Side-chain substitutions in a nanobody against 4-oxalocrotonate tautomerase

The target is 4-oxalocrotonate tautomerase from Pseudomonadota: MPLVRIDLRKGKDAAFRRDVGKAVYEAMLSVGVPKDDRFQVISEHDAGNFLFDPDYLGIHRSDDLVIVQITWNEGRTLEQKKALYKAIAGGLSALGVRPEDVFINLVEVKKENWSFGNGVAQYAS

The starting nanobody, numbered sequentially along its chain, is: EVQLVESGGGVVQPGGSLRLSCAASGFTISSYMMYWYRQAAGIERELIASIGPSKYKYYVDSVKGRFTISRDNSENTMYLQMNSLRAEDTGLYYCAKWLPVEILSPSLSLEEYYVWGQGTLVTVSS

The predicted pose of the binder on its target:
């Protein structure tokens, strides 16, 4: 079960934001995330609330930066993670987002670190 | 089976118009990101346009304002309306889709993550 957060600057329409979410979802399916496992929070930010280094590691970023954070269970290989980064960048490129503006962070967690509701750890048995 | 079949290519004068079709089978076209690519001789395939499930449309700068991507969900078909055609628009035009919801090998190239049609040739010449 992945939880996805997508953060970007205000100024994109609703269709763009939803199709960015769809492209990330399809990229995750292509590396073994189960069908129908989709939880996404898409947040727009004013300039004063969206601060980034425009040249970190020599990668030049613009105000079209899209930050994708994925929290999911541990167990994927390094090669699967690399395939996911490539698939997300490719999917967003087809929506007009430059690869330099796709920032991805993975957060791996143990199954016991989820509570999907009712105050219960549904995966801890 | 997922299949994509392009049609509508041909020979046209500069300034002319063509409408390309991409008939899809084995999946519902409106549920996926769909793409048009073209390949000129001696050049890698390049993205031209895309349409998402929420109808967000993207065009590369070289075709923006001249080309229109659309789909007809009742016919399960995507279209590319090409107006004001130029000689540099000559090439083999492909439609594409992400692979089915199957686990992919992490070693595949990005192009291998797509299902491609066979292409339809567009020739713009006077």
């Amino acid at each position: 079960m992945p939880l996805v957060r997508i953060d970007l600057r205000k100024g994109k329409d609703a269709a763009f934001r939803r199709d960015v979410g769809k492209a990330v979802y399809e990229a995750m399916l292509s590396v073994g995330v189960p069908k129908d496992d989709r939880f996404q929070v898409i947040s727009e930010h004013d300039a004063g609330n969206f601060l980034f280094d425009p040249d970190y590691l020599g990668i030049h970023r613009s105000d079209d930066l899209v930050i994708v954070q994925i929290t999911w269970n541990e167990g994927r290989t390094l090669e699967q993670k690399k395939a996911l980064y490539k698939a997300i960048a490719g999917g967003l490129s087809a929506l007009g987002v430059r690869p330099e503006d796709v920032f991805i962070n993975l957060v791996e967690v143990k199954k016991e670190n989820w509570s999907f509701g009712n105050g219960v750890a549904q995966y801890a048995s | 089976e997922v299949q994509l079949v392009e049609s509508g290519g041909g020979v046209v004068q500069p300034g002319g118009s063509l409408r390309l079709s991409c008939a899809a089978s084995g999946f519902t076209i409106s549920s996926y990101m769909m793409y048009w690519y073209r390949q000129a001789a001696g050049i890698e395939r390049e993205l031209i346009a895309s349409i998402g499930p929420s109808k967000y449309k993207y065009y590369v700068d070289s075709v923006k304002g001249r080309f229109t991507i659309s789909r007809d969900n009742s016919e399960n078909t995507m279209y590319l309306q090409m107006n004001s055609l130029r000689a540099e628009d000559t090439g083999l035009y492909y439609c594409a889709k992400w692979l089915p919801v199957e686990i992919l090998s992490p070693s595949l190239s990005l192009e291998e993550y797509y299902v491609w049609g066979q292409g339809t040739l567009v020739t713009v010449s006077s």

All structures and effects described here are computed, and none rests on a binding measurement.

The first variant, S54G in CDR2, is strongly disfavored by the calculation relative to the starting design, which serves as the reference until a variant improves on it. Binder S54 lies against target A15 and hydrogen bonds to target D19 through both backbone and side chain. With glycine, the nanobody cannot be placed reliably, perhaps because the hydroxyl is gone and the loop is more flexible.

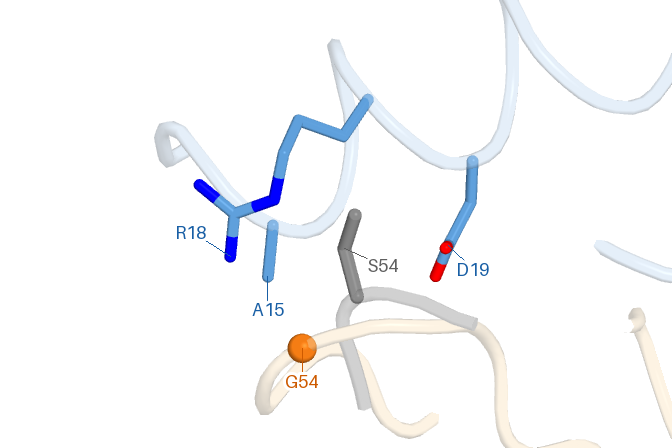
S54G, with the old side chain in gray, the new residue in orange and target A15, R18 and D19 in blue. Dashes in these pictures mark polar contacts in a single prediction; some don't hold up in repeat predictions, and the text doesn't count them.

Y58G, also in CDR2, is expected to reduce affinity sharply. The tyrosine covers target A94, L95 and G96, where a helix gives way to a loop. Glycine has no side chain to bury this nonpolar patch, which may explain why no dependable binding mode emerges.

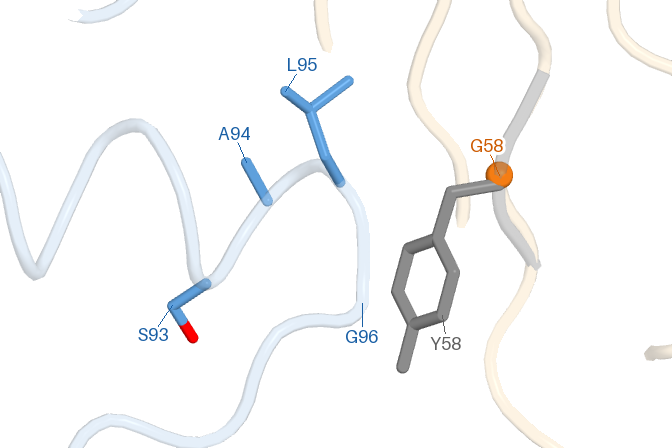
Y58G overlaid on the reference pose, with target S93, A94, L95 and G96.

S31D in CDR1 is predicted to boost binding greatly and becomes the reference. Both residues make the same backbone hydrogen bond to target K22. Elsewhere, binder I103 gains a backbone hydrogen bond with target S30, while binder L104 loses its contact there. Longer-range attraction between aspartate and lysine may contribute, but the direct contacts do not explain so large an effect.

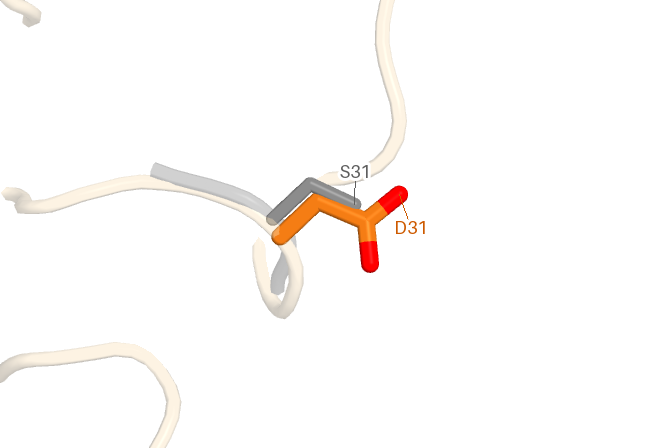
S31D, with no target residue near enough to be drawn.

The calculation disfavors Y113L in CDR3. Neither residue touches the target steadily in this background, so the cause is unclear. Binder W98 gains a hydrogen bond to target S30, and binder P106 loses contact with target K82.

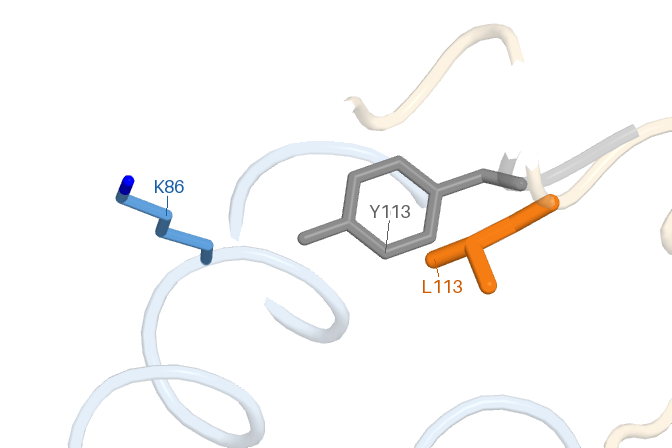
Y113L near target K86.

S109P in CDR3 is expected to enhance affinity, making S31D+S109P the reference. The serine has no lasting contact, and the proline only grazes target K86. However, binder W98 now meets target A27, and binder Y113 meets target A87. Proline restricts the backbone and may hold the loop in a shape that seats these aromatic residues better.

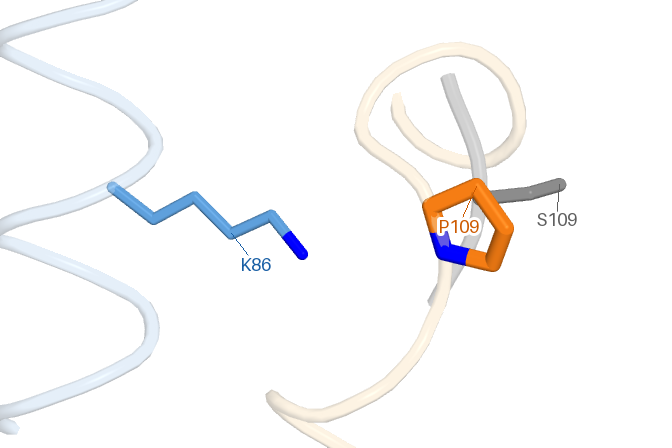
S109P beside target K86.

Y58I is predicted to diminish binding severely. The tyrosine's packing against target A94, L95 and G96 gives way to an uncertain placement of the whole nanobody. Together with the glycine variant, this suggests that the patch needs the reach and flat face of a ring, which a branched aliphatic group lacks.

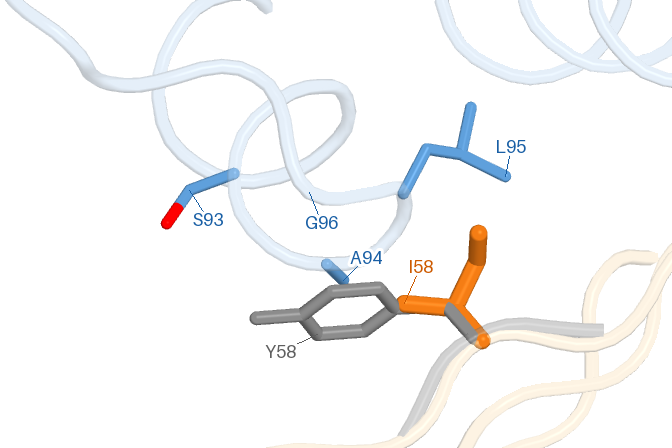
Y58I overlaid on the reference pose, with target S93, A94, L95 and G96.

A large reduction in affinity is expected for S54Q. In the reference, the serine fits against target A15 and R18 while bonding to D19, whereas the variant yields no reliable complex. Glutamine can also form hydrogen bonds, but it is probably too long to reproduce this geometry.

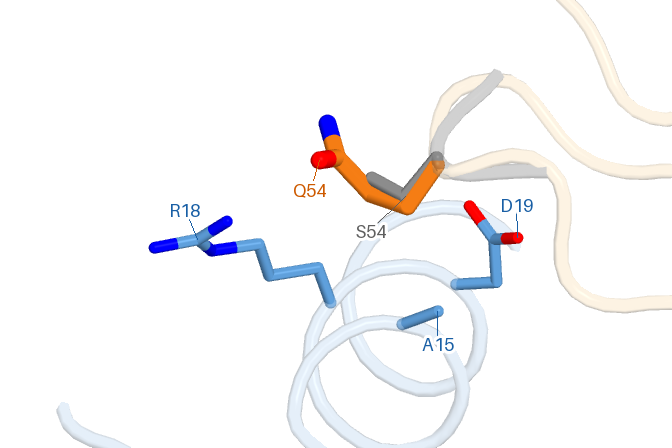
S54Q overlaid on the reference pose, with target A15, R18 and D19.

Y56R in CDR2 is heavily disfavored by the calculation. The tyrosine rests on target A15, F16, D19 and L95, and its backbone bonds to D19. Arginine could in principle pair with that aspartate, yet the model finds no convincing arrangement. A flexible, charged group seems a poor match for this largely nonpolar surface.

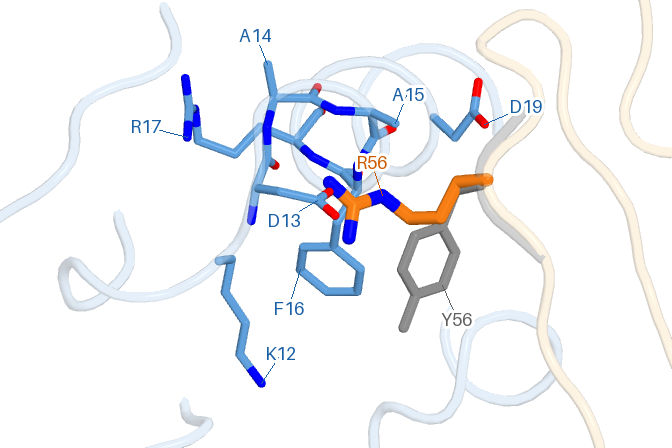
Y56R overlaid on the reference pose, with target residues including D13, A15, F16 and D19.

Y56W is predicted to diminish binding substantially. Tryptophan keeps an aromatic face for target F16 and L95, but the binding mode again becomes uncertain. With the arginine result, this implies that the site depends on the size and shape of tyrosine.

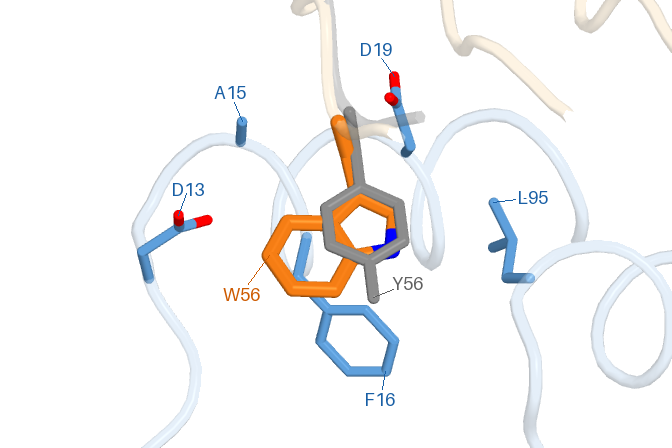
Y56W with target D13, A15, F16, D19 and L95.

P106Y in CDR3 leaves the expected affinity essentially unchanged and is not carried forward. The proline contacts target E79 and K82, while the tyrosine lies against K82 and K86 and forms backbone hydrogen bonds to E79 and K86. The new interactions may simply offset the loss of proline's packing and rigidity.

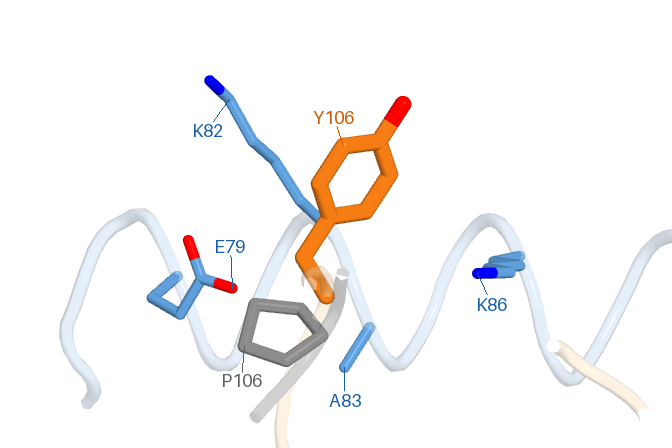
P106Y with target E79, K82, A83 and K86.

The calculation strongly disfavors S54W. Tryptophan removes the hydroxyl that bonds to target D19 and adds bulk beside A15 and R18, and no well-defined complex results. Since smaller, longer and bulkier replacements all fare badly, the position appears to need both compactness and a hydrogen-bonding group.

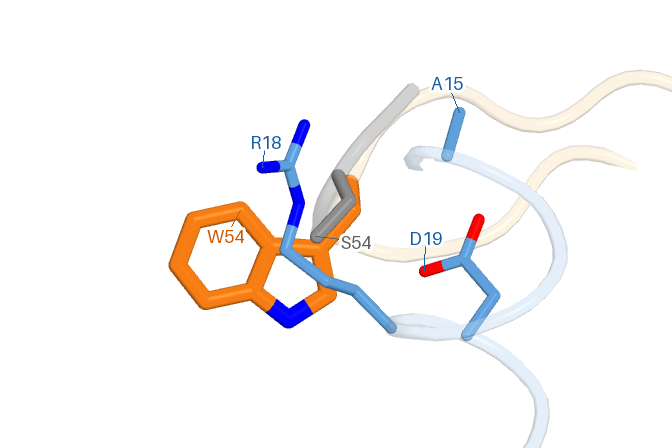
S54W with target A15, R18 and D19.

W98I in CDR3 is expected to reduce affinity greatly. The tryptophan spans target E26, A27 and A87 and hydrogen bonds to the E26 backbone. Isoleucine retains only the packing against E26, and binder E102 also loses contact with target V31. The indole probably matters because it bridges two helices while supplying a hydrogen-bond donor.

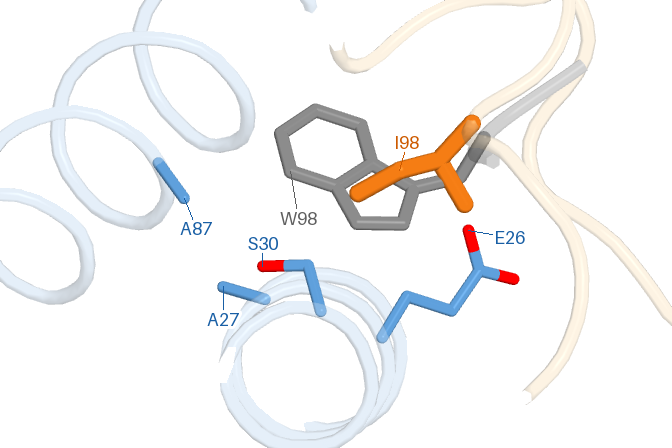
W98I with target E26, A27, S30 and A87.

For Y32E in CDR1, binding is predicted to diminish steeply. The tyrosine only brushes target K22 and E26, but the glutamate brings a negative charge close to E26. Repulsion is the likely cause, so even a lightly engaged position can be sensitive to charge.

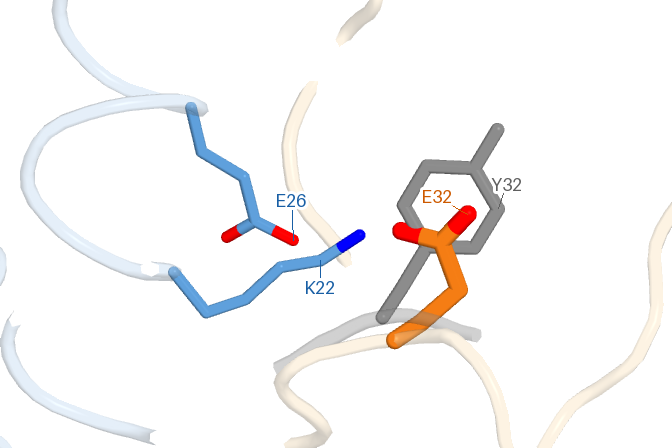
Y32E with target K22 and E26.

Y113V is strongly disfavored by the calculation. In the current reference, the tyrosine leans on target K86 and A87, whereas valine makes no persistent contact. Binder E102 also loses its interactions with target V31 and Q80, and binder P106 leaves target K82. Taken with the leucine variant, this suggests that the ring helps organize CDR3.

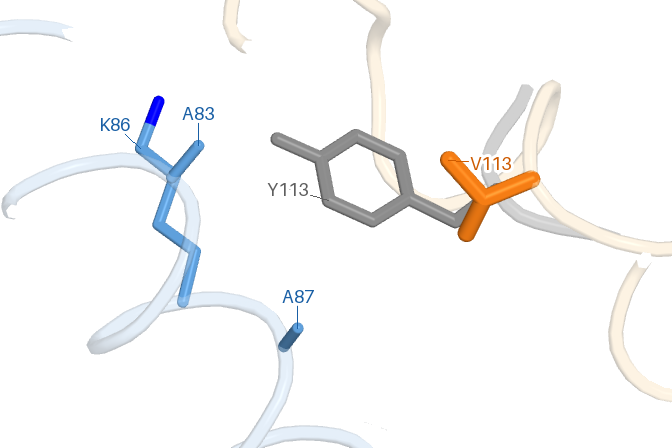
Y113V with target A83, K86 and A87.

M33F in CDR1 is expected to reduce affinity. Methionine fits among target D19, K22, E26 and L95, with a backbone hydrogen bond to E26. Phenylalanine picks up A23 but gives up E26. The hydrogen bonds from binder D31 to target K22 and from binder W98 to target E26 disappear, as does the contact of binder S54 with target A15. The rigid ring may displace its neighbors.

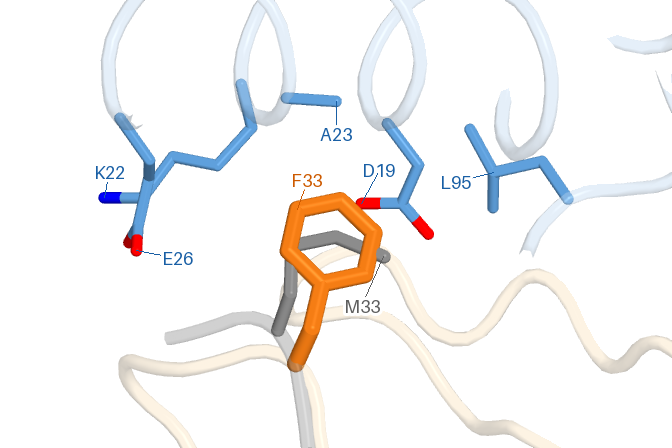
M33F with target D19, K22, A23, E26 and L95.

The calculation favors P100A in CDR3, and S31D+S109P+P100A becomes the reference. The proline has no stable contact, and alanine only skims target L29. Binder W98 gains a hydrogen bond to target S30, while binder E102 trades its bond to target Q80 for a backbone bond with L29 and contact with G32. Binder P106 and Y113 lose contact with target K82 and A87, respectively. Removing the proline may let the loop settle against the end of the helix bearing L29 and S30.

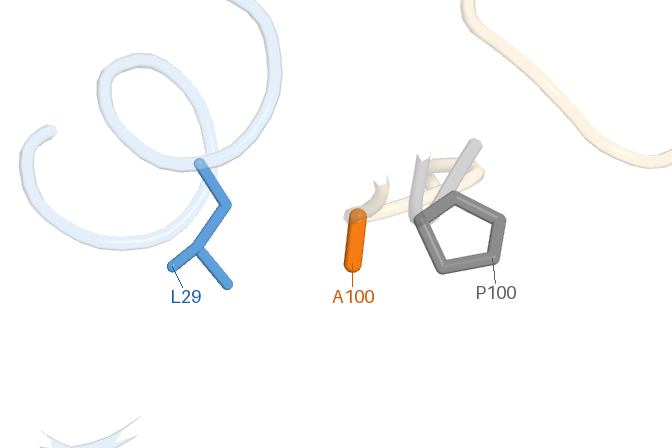
P100A beside target L29.

Applied to this new reference, M33F is predicted to diminish binding. The ring now keeps all of methionine's packing partners and adds target A23, but the backbone bond to E26 is still lost. Binder P106 and Y113 gain contacts with target A83 and A87, while binder D31, S54 and W98 part from target K22, A15 and A27, respectively. In both backgrounds, the added packing appears not to repay the lost hydrogen bonds.

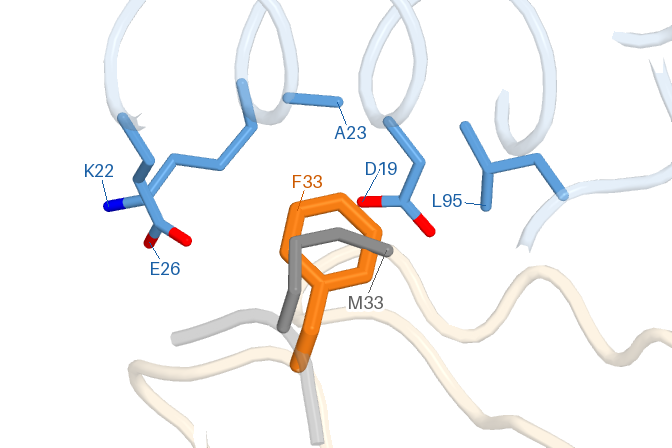
M33F among target D19, K22, A23, E26 and L95.

The best design overall, strongly favored by the calculation over the start and modelled with a confident interface, is S31D+P100A+S109P: EVQLVESGGGVVQPGGSLRLSCAASGFTISDYMMYWYRQAAGIERELIASIGPSKYKYYVDSVKGRFTISRDNSENTMYLQMNSLRAEDTGLYYCAKWLAVEILSPSLPLEEYYVWGQGTLVTVSS

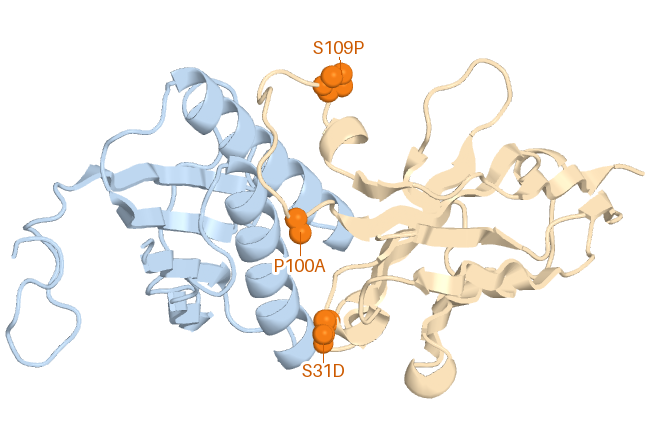
The final complex, with the target in pale blue, the binder in pale orange and the side chains that differ from the start as orange spheres.

For this target, the predictions favor a binder anchored by closely fitted CDR2 side chains: a compact hydroxyl at S54 for target D19, tyrosine at 56 against target A15, F16 and L95, and tyrosine at 58 over target A94 to G96. They also favor a flexible methionine at binder position 33, a tryptophan at 98 bridging target E26 and A87, and a tyrosine at 113 near target K86.

The predicted gains come from positions with little direct side-chain contact: aspartate at 31, alanine at 100 and proline at 109, the last two probably acting through the shape of CDR3. Position 106 accepts either proline or tyrosine. The predictions argue against replacing the interface aromatics with aliphatic residues, resizing S54, putting arginine or tryptophan at 56 or phenylalanine at 33, and placing a negative charge beside target E26.